Mutating an antibody Fv against a bacterial HEPN domain-containing protein

The surface this antibody covers on its target, a bacterial HEPN domain-containing protein, is mostly helical. It mixes glutamates and amides, which accept hydrogen bonds, with leucines and tyrosines, which offer nonpolar packing.

Target sequence: MLAQYRINQAYEALQEAELLFNNMMNPRSVINRLYYAMFYSVLALLVYEQYGSSKHKGVISYFNKRFIKEGIFPEKTAKVINKAFEMRIRGDYEEYSELTREEVQPFIEGAKDFVHTIEEHLKKFQLV

Starting Fv sequence: VH: QVQLVESGGGVVQPGRSLRLSCAASGFTFSDYSMHWVRQTPDRGLEWVAIIQTSEGYAFYADSVKGRFTISRDNYKNTLYLQMNSLRAEDTAVYFCARLNLLPPYFGAENYWGQGTLVTVSS VL: DIQMTQSPSTLSASVGDRVTITCRASQSISDYLAWYQQKPGKAPKLLIYKASYLQTGVPSRFSGSGSGTEFTLTISGLQPDDFVTYYCLQYSGTWTFGQGTKVEIK

Modelled complex:
């Protein structure tokens, strides 16, 4: 139930991101929704773990250690969320940096693949 | 359980305004994009607008752009449609909906209200 | 807005028949297409989403196919409750319904 709600939140965010991108909206808004899509899918995964923090750095660090470093998902899976997290934070702290549509566009398919991979894992092991 | 209840419909003259409300319950309202969809016997279903969860982005069908405004109050769990400069062709039953049609494995989310009738006539 | 052309507008059939309803999009919508059923006085009921995924609780006599610009809904073995109106919906960007198909008993 909770894991399924988190997966549904992830797909909600993907749906939002595509609408923003297709209507030429701010690339920062697009990457933010794509990041949250991936983040919500990781939260779905963590429902079954003994881990209780919702702080972004902690959640991403736990995911990288528990699921990437231990070989449950390939390292390329981690790249897309880690880079999106950095791009999200970069915008908050860099006064002269602008994200472009070209920088964000690859993350649309990357985020879809990420969320799909996690959903498949949850379904395969009947964790949802 | 998810419930969506529209209100605010009625009979209005062309050129006037009307505000529709949709009371939501049974889910965390602020986590979901919300839609307005309208229906007439001769034109069938017509999508009207969406409001997103983040930053309040809203998108509209071409037929209502500049005249209608979708908004939400996450404290009151209420969705709104402000309809200005109403025309005869805006006569319809208006539904609010929560729609998520992407998840391939766990099923889509498809929740609709009962609808509220708006009649625009002289 | 993306235009959706649904055909036929009206379809006459008998219980047990196999029928096909078609939607064509004015541009590619990938597989972002849903099929709705609507009984008079009721809210639309989702049958199919992502072109071919059957919604939970929908009978297997309903199936969807297609991608890009051309999509079909097939009802194999029509039942009495199926003589209602059907709509396609594209949701690849903004959202657009087709004009509807009324399935009538002959």
């Amino acid at each position: 139930m909770l894991a399924q709600y988190r997966i549904n939140q992830a797909y909600e965010a993907l749906q939002e991101a595509e609408l923003l991108f297709n209507n030429m909206m701010n690339p920062r808004s697009v990457i933010n929704r794509l990041y949250y899509a991936m983040f919500y899918s990781v939260l779905a995964l963590l429902v079954y773990e003994q881990y209780g923090s919702s702080k972004h750095k902690g959640v991403i660090s736990y995911f990288n250690k528990r699921f990437i470093k231990e070989g449950i998902f390939p390292e390329k899976t981690a790249k897309v969320i880690n880079k999106a997290f950095e791009m999200r934070i970069r915008g908050d702290y860099e006064e002269y940096s602008e994200l472009t549509r070209e920088e964000v566009q690859p993350f649309i398919e990357g985020a879809k693949d990420f969320v799909h991979t996690i959903e498949e894992h949850l379904k395969k092991f009947q964790l949802v | 359980q998810v419930q969506l209840v529209e209100s605010g419909g009625g009979v209005v003259q062309p050129g006037r305004s009307l505000r529709l409300s949709c009371a939501a319950s049974g889910f965390t309202f602020s986590d979901y994009s919300m839609h307005w969809v309208r229906q007439t016997p001769d034109r069938g279903l017509e999508w009207v607008a969406i409001i997103q969860t983040s930053e309040g982005y809203a998108f509209y069908a071409d037929s209502v752009k500049g005249r209608f405004t979708i908004s939400r109050d996450n404290y009151k769990n209420t969705l709104y449609l402000q309809m200005n400069s109403l025309r005869a062709e805006d006569t319809a039953v208006y539904f609010c909906a929560r729609l998520n049609l992407l998840p391939p494995y766990f099923g889509a989310e498809n929740y609709w209200g009962q609808g509220t009738l708006v009649t625009v006539s002289s | 807005d993306i235009q959706m052309t649904q055909s036929p507008s009206t379809l006459s059939a008998s219980v047990g028949d196999r029928v096909t309803i078609t939607c064509r999009a004015s541009q590619s919508i990938s597989d972002y297409l849903a099929w709705y059923q609507q009984k008079p006085g009721k809210a639309p009921k989702l049958l199919i989403y992502k072109a071919s995924y059957l919604q939970t609780g929908v009978p297997s006599r309903f199936s969807g196919s297609g991608s890009g610009t051309e999509f079909t809904l097939t009802i194999s073995g029509l039942q009495p409750d199926d003589f209602v109106t059907y709509y396609c919906l594209q949701y690849s960007g903004t959202w657009t319904f087709g004009q509807g198909t009324k399935v009538e008993i002959k």

All structures and binding effects here are computed, and none is an experimental finding. Numbering runs sequentially along each chain, without an antibody numbering scheme. Antibody residues are labelled heavy-chain or light-chain, and unlabelled residues belong to the target. Each mutant is built from and compared with the incumbent, the best design so far.

Mutant 1. Heavy-chain Thr53 to Asn is paired with heavy-chain Tyr57 to Phe. The threonine hydrogen-bonds to Glu16, while the tyrosine lies against Leu20 and Met25 and bonds to Ser29. The predicted grip loosens sharply, and no reliable bound structure emerges. Removing both hydroxyls may cost useful hydrogen bonds.

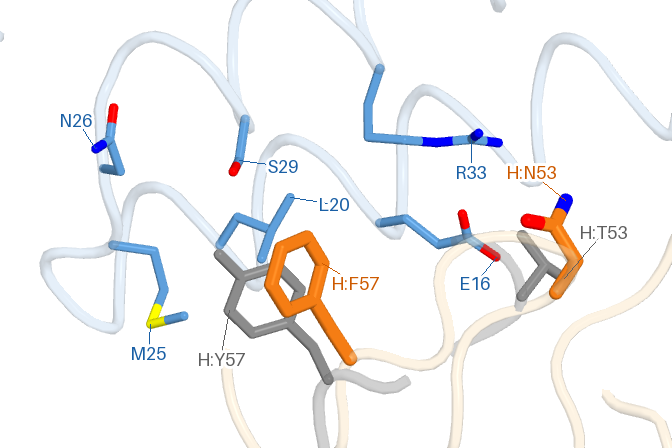
Heavy-chain Thr53 to Asn and Tyr57 to Phe near Glu16, Leu20 and Ser29, with old side chains gray, new ones orange and target residues blue. Only one of the repeated predictions is pictured each time, with dashes for its possible hydrogen bonds; a bond that most other predictions lack is treated as absent in the text.

Mutant 2. Heavy-chain Asp31 to Ser and Leu101 to Thr alter marginal contacts: the aspartate grazes Gln9 and Glu12, the leucine Gln15. The prediction marks the pair as strongly affinity-reducing. The complex cannot be placed with confidence, and such faint contacts do not explain the loss.

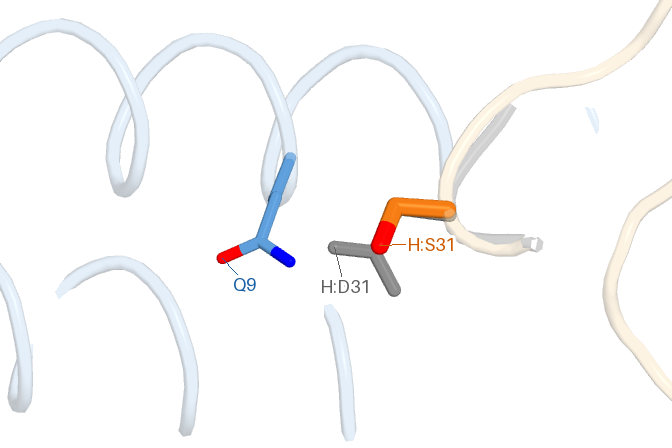
Heavy-chain Asp31 to Ser near Gln9, overlaid on the incumbent's pose.

Mutant 3. The heavy-chain mutations are Gln52 to Asn, Phe59 to Leu and Leu102 to Met. The glutamine bonds to the Glu16 backbone, the phenylalanine covers Leu19, Leu20, Asn23 and Met25, and the leucine meets Tyr11 and Gln15. Modelled with the target, this seems a far weaker binder, of uncertain placement. The first two replacements may be too small to reach their partners.

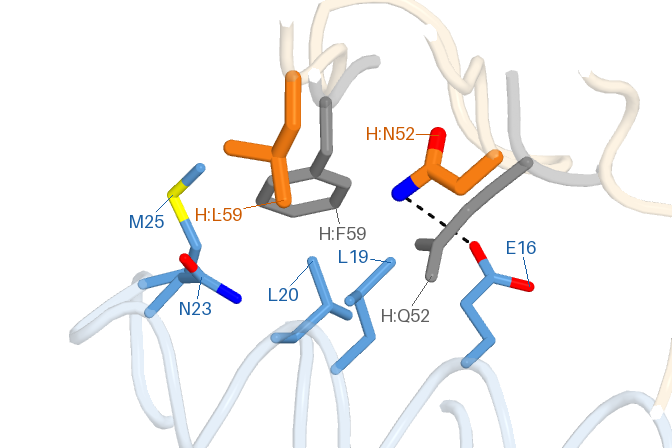
Heavy-chain Gln52 to Asn and Phe59 to Leu near Glu16, Leu19 and Met25.

Mutant 4. Heavy-chain Ser33 to Glu and Phe106 to Trp join light-chain Gly93 to Asp. The serine bonds to Glu12 and Glu16, the phenylalanine contacts Gln4, Ile7, Glu119 and Val128, and the glycine brushes Leu19 and Asn22. Swapped into the incumbent, these severely impair predicted binding. No dependable structure results, but repulsion between the new glutamate and the target's pair is plausible.

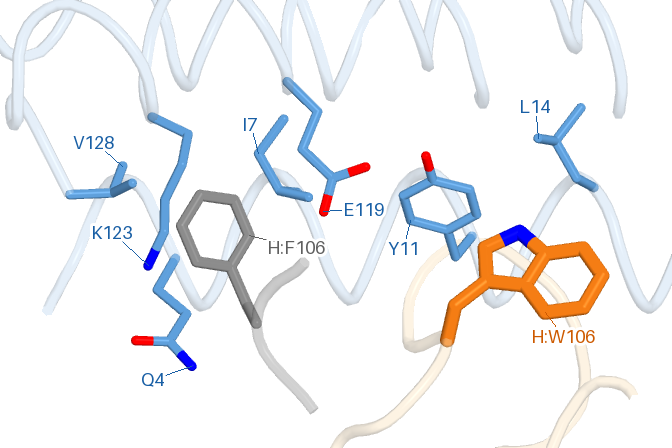
Heavy-chain Phe106 to Trp near Ile7, Glu119 and Val128, overlaid on the incumbent's pose.

Mutant 5. Heavy-chain Phe59 to Arg and Asn100 to Ile replace the ring over Leu19 and Leu20 and a hydrogen bond to the Asn8 backbone. This form is predicted to perform far worse than the incumbent. Its contacts are unresolved, though a charge on a nonpolar patch and a hydrocarbon at a polar contact could both hurt.

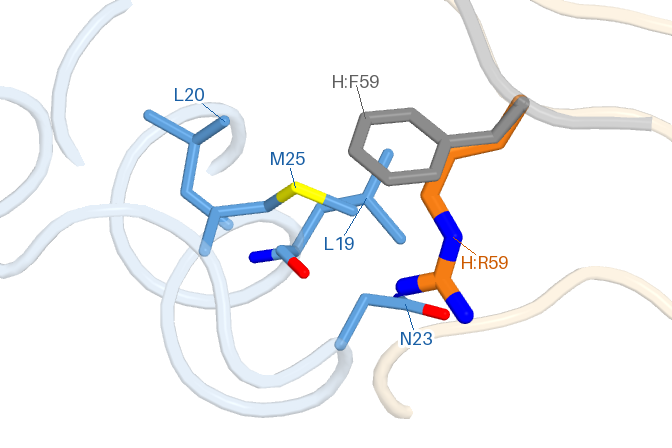
Heavy-chain Phe59 to Arg near Leu19, Leu20 and Met25, overlaid on the incumbent's pose.

Mutant 6. Heavy-chain Leu99 to Asn, Leu102 to Val and Phe106 to Gln all fall in CDR-H3. The originals respectively skim Glu12 and Gln15, rest on Tyr11 and Gln15, and cover the patch around Ile7 and Val128. The computed grip slackens greatly, with no trustworthy pose. The loop may lose too much nonpolar bulk.

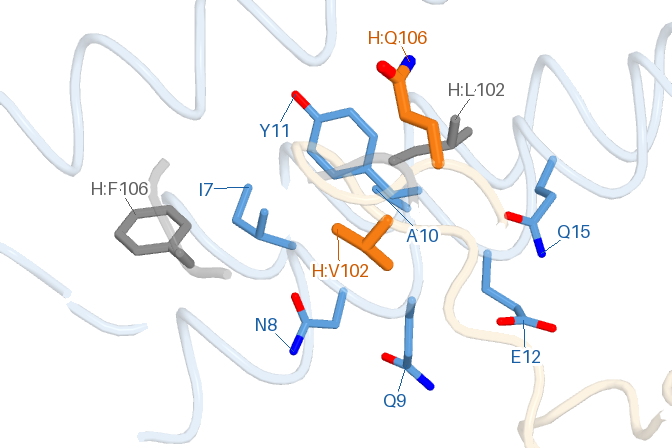
Heavy-chain Leu102 to Val and Phe106 to Gln near Ile7, Tyr11 and Gln15, overlaid on the incumbent's pose.

Mutant 7. Heavy-chain Ser33 to Tyr, Ile50 to Lys and Asn100 to Tyr change the partners of the Glu12 and Glu16 pair, Leu19 and Asn8, respectively. The set is computed to be strongly affinity-reducing. The bound geometry is unclear, but the rings may crowd polar sites, and lysine is a poor match for leucine.

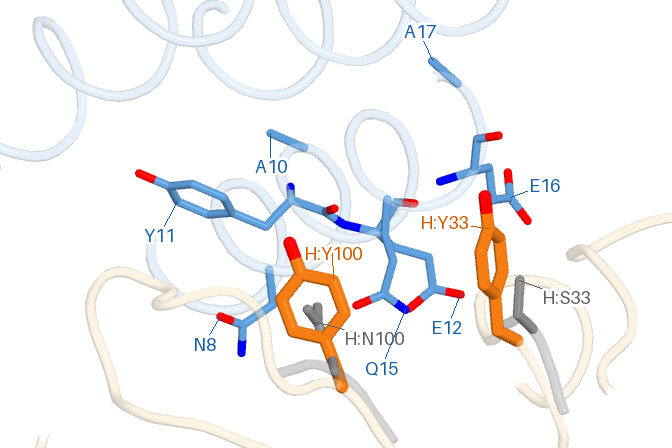
Heavy-chain Ser33 to Tyr and Asn100 to Tyr near Asn8, Glu12 and Glu16, overlaid on the incumbent's pose.

Mutant 8. Heavy-chain Glu55 to Asn and Pro103 to Trp replace a glutamate bonded to Ser29 and a proline resting on Tyr11. In the modelled complex, this appears a weaker binder. The tryptophan keeps Tyr11, but the asparagine only grazes Leu20. Heavy-chain Ser33 and Tyr57 lose their bonds to Glu16 and Ser29, and heavy-chain Phe59 leaves Leu20. These losses probably outweigh new packing between light-chain Trp95 and Leu19.

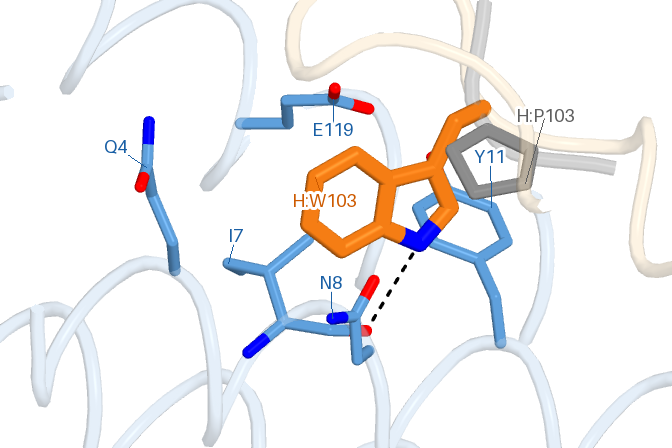
Heavy-chain Pro103 to Trp near Asn8 and Tyr11.

Mutant 9. Heavy-chain Ser33 to Tyr now accompanies heavy-chain Pro104 to Asn. The serine bonds to Glu12 and Glu16, and the proline touches Tyr11 and Glu119. Introduced into the incumbent, the pair greatly impairs modelled binding and leaves the pose in doubt. Crowding at the glutamates or a floppier CDR-H3 could be responsible.

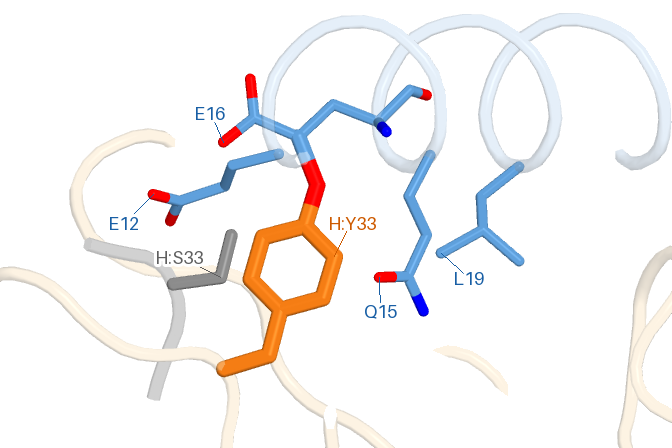
Heavy-chain Ser33 to Tyr near Glu12 and Glu16.

Mutant 10. Heavy-chain Phe59 to Tyr adds a hydroxyl over the Leu19 and Leu20 patch, and light-chain Tyr32 to Arg replaces a residue bonded to Glu18 and Lys112. Predicted performance falls far below the incumbent's. No convincing complex forms in the model, perhaps because the hydroxyl is buried or the arginine repels Lys112.

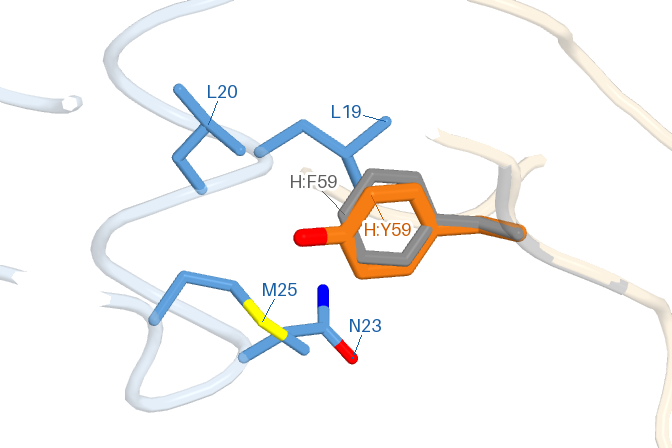
Heavy-chain Phe59 to Tyr near Leu19, Leu20 and Met25, overlaid on the incumbent's pose.

Mutant 11. Heavy-chain Gln52 to Arg comes with light-chain Gly93 to Asp. The glutamine lies on Glu16 and Leu20, and the glycine just reaches Leu19 and Asn22. The grip is expected to loosen markedly. The new contacts are unknown, but either larger, charged residue may fit poorly beside the leucines.

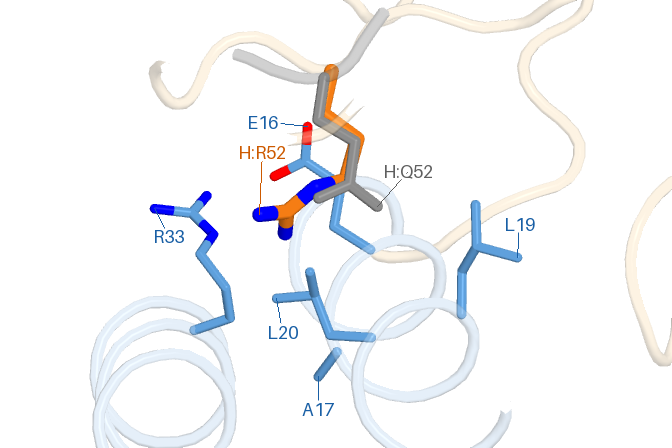
Heavy-chain Gln52 to Arg near Glu16, Leu20 and Arg33, overlaid on the incumbent's pose.

Mutant 12. Heavy-chain Gln52 to Leu, Pro103 to Arg and Tyr105 to Leu are combined. The glutamine contacts Glu16 and Leu20, the proline Tyr11, and the tyrosine Glu119. The set is predicted to be affinity-enhancing, and this mutant becomes the incumbent. Heavy-chain Leu52 gives up a hydrogen bond but adds Leu19 to its packing. The arginine keeps Tyr11 and bonds to Asn8, while heavy-chain Leu105 spans Glu119, Glu120 and Lys123. Heavy-chain Asn100 also gains Tyr11, and light-chain Trp95 gains Leu19. Broader packing probably helps, though no single mutation can take the credit.

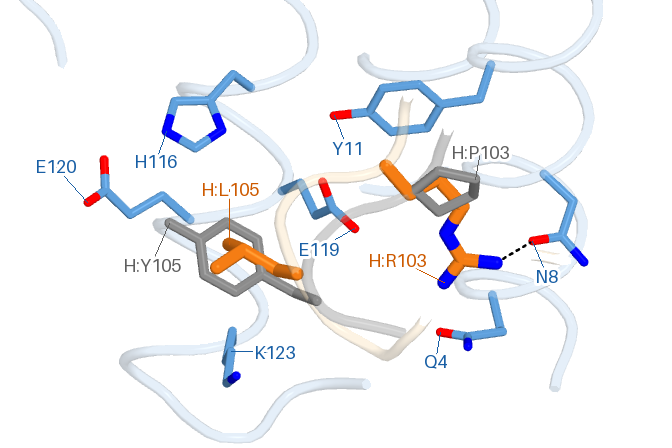
Heavy-chain Pro103 to Arg and Tyr105 to Leu near Asn8, Tyr11, Glu119 and Lys123.

Mutant 13. Heavy-chain Leu52 to Thr and Leu99 to Gln replace one leucine covering Glu16, Leu19 and Leu20 and another whose backbone now bonds to Gln15. As modelled, this seems a much weaker binder. The new residues bond to Glu16 and Gln15, but the threonine leaves both target leucines. Heavy-chain Ser33 and Thr53 also lose backbone bonds to Glu12 and Glu16. The polar gains apparently cannot repay these losses.

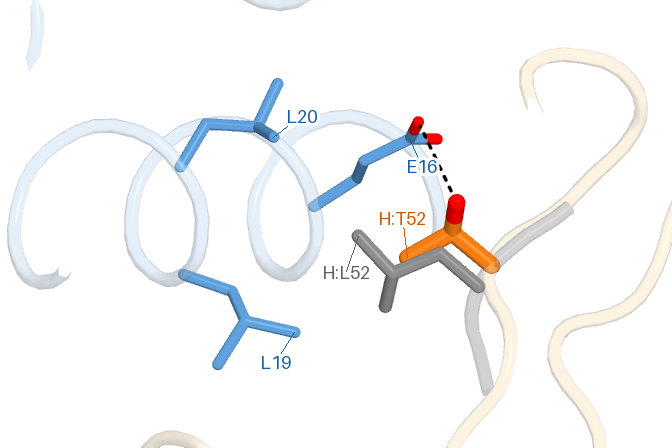
Heavy-chain Leu52 to Thr near Glu16, Leu19 and Leu20.

Mutant 14. Heavy-chain Ser33 to His and Ile50 to Phe enlarge the serine bonded to Glu12 and Glu16 and the isoleucine on Leu19. Placed in the incumbent, they sharply impair computed binding. The phenylalanine keeps Leu19, and the histidine packs widely but lacks the Glu16 bond. Heavy-chain Leu99 and light-chain Trp95 lose contacts with Gln15, and heavy-chain Leu102 leaves Tyr11, suggesting that the added bulk displaces neighbours.

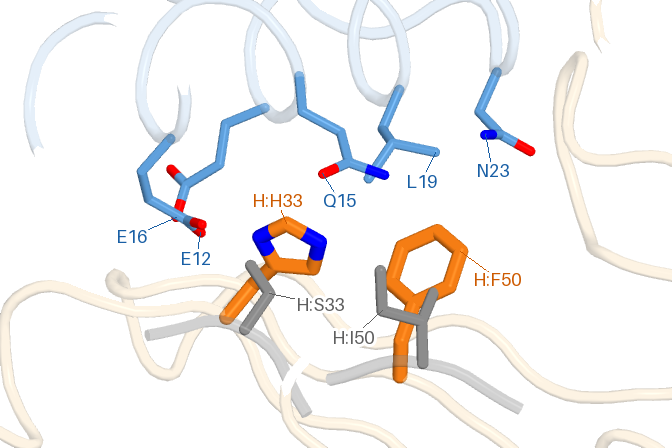
Heavy-chain Ser33 to His and Ile50 to Phe near Glu12, Glu16 and Leu19.

Mutant 15. Heavy-chain Asp31 to Ser and Phe106 to Leu change an aspartate now bonded to Tyr5 and a ring against Glu119 and Val128. This form is predicted to outperform the incumbent and replaces it. The serine both bonds to and packs against Tyr5, and the leucine adds Lys123 to the ring's contacts. Heavy-chain Tyr32 engages Asn8, although heavy-chain Leu102 leaves Tyr11. The smaller residues may let the loops settle closer. The same serine appears in mutant 2, so that loss may stem from its companion mutation or the earlier background.

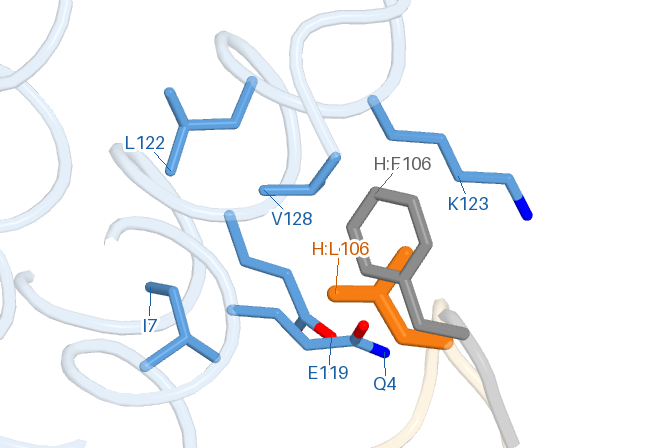
Heavy-chain Phe106 to Leu near Glu119, Lys123 and Val128.

Mutant 16. Heavy-chain Tyr32 to Trp and Leu52 to Ile alter the tyrosine bonded to Asn8 and the leucine across Glu16, Leu19 and Leu20. The predicted grip loosens. The tryptophan touches Asn8 without bonding, the isoleucine misses Leu19, and heavy-chain Ser31 loses its Tyr5 packing. Light-chain Tyr32 also loses its Glu18 bond. New bonds elsewhere to Glu12 and Glu16 seem not to offset the poorer fit.

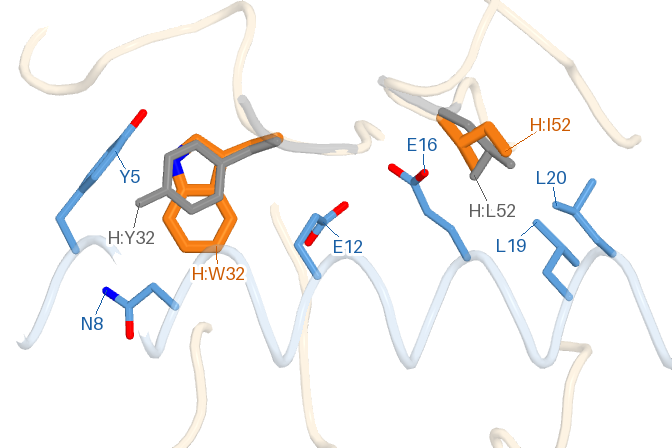
Heavy-chain Tyr32 to Trp and Leu52 to Ile near Asn8, Glu16 and Leu19.

Mutant 17. Heavy-chain Leu105 to Tyr accompanies light-chain Tyr32 to Ser. The leucine lies on His116, Glu119 and Glu120 with a backbone bond to Lys123, and the light-chain tyrosine bonds to Glu18 and Lys112. The prediction is roughly affinity-neutral, so the incumbent stays. The restored tyrosine keeps the leucine's contacts and adds a backbone bond to Glu119, while the serine makes no lasting contact. The effects may cancel, or both may be small.

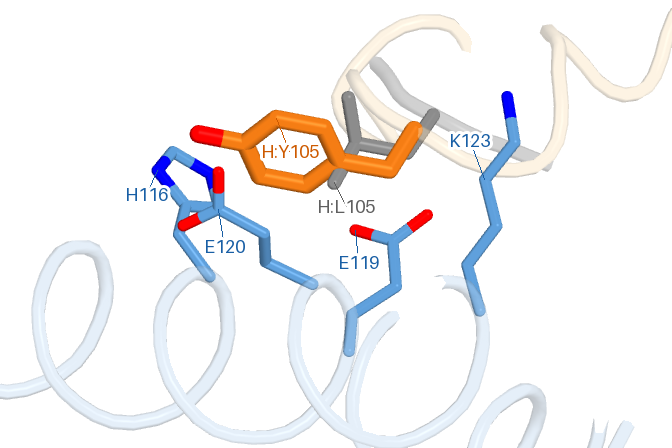
Heavy-chain Leu105 to Tyr near His116, Glu119, Glu120 and Lys123.

The best design overall is mutant 15, predicted to bind far better than the start. It carries heavy-chain Asp31 to Ser, Gln52 to Leu, Pro103 to Arg, Tyr105 to Leu and Phe106 to Leu.

Final sequence: VH: QVQLVESGGGVVQPGRSLRLSCAASGFTFSSYSMHWVRQTPDRGLEWVAIILTSEGYAFYADSVKGRFTISRDNYKNTLYLQMNSLRAEDTAVYFCARLNLLRPLLGAENYWGQGTLVTVSS VL: DIQMTQSPSTLSASVGDRVTITCRASQSISDYLAWYQQKPGKAPKLLIYKASYLQTGVPSRFSGSGSGTEFTLTISGLQPDDFVTYYCLQYSGTWTFGQGTKVEIK

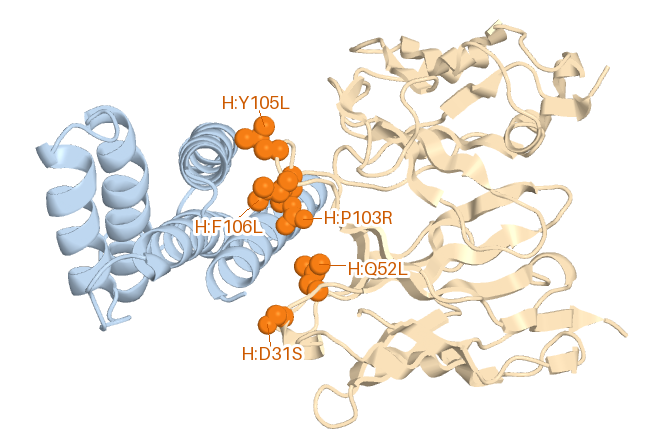
The final complex, with the target pale blue, the antibody pale orange and side chains that differ from the start as orange spheres.

Because every mutant combines changes, the lessons for single positions are inferences. At Glu12 and Glu16, the predictions favor small hydroxyl-bearing partners, heavy-chain Ser33 and Thr53. Over the Leu19 and Leu20 patch, they favor well-fitted nonpolar side chains, heavy-chain Ile50, Leu52 and Phe59, supported by light-chain Trp95. Along Tyr5, Asn8 and Tyr11, they favor residues that both pack and hydrogen-bond: heavy-chain Ser31, Tyr32, Asn100 and Arg103. Near Glu119 and Lys123, leucine suits heavy-chain position 106, while position 105 appears to accept leucine or tyrosine. The predictions argue against bulk or negative charge at heavy-chain position 33, charged or added polar groups over the leucine patch, and extra contacts that displace existing ones.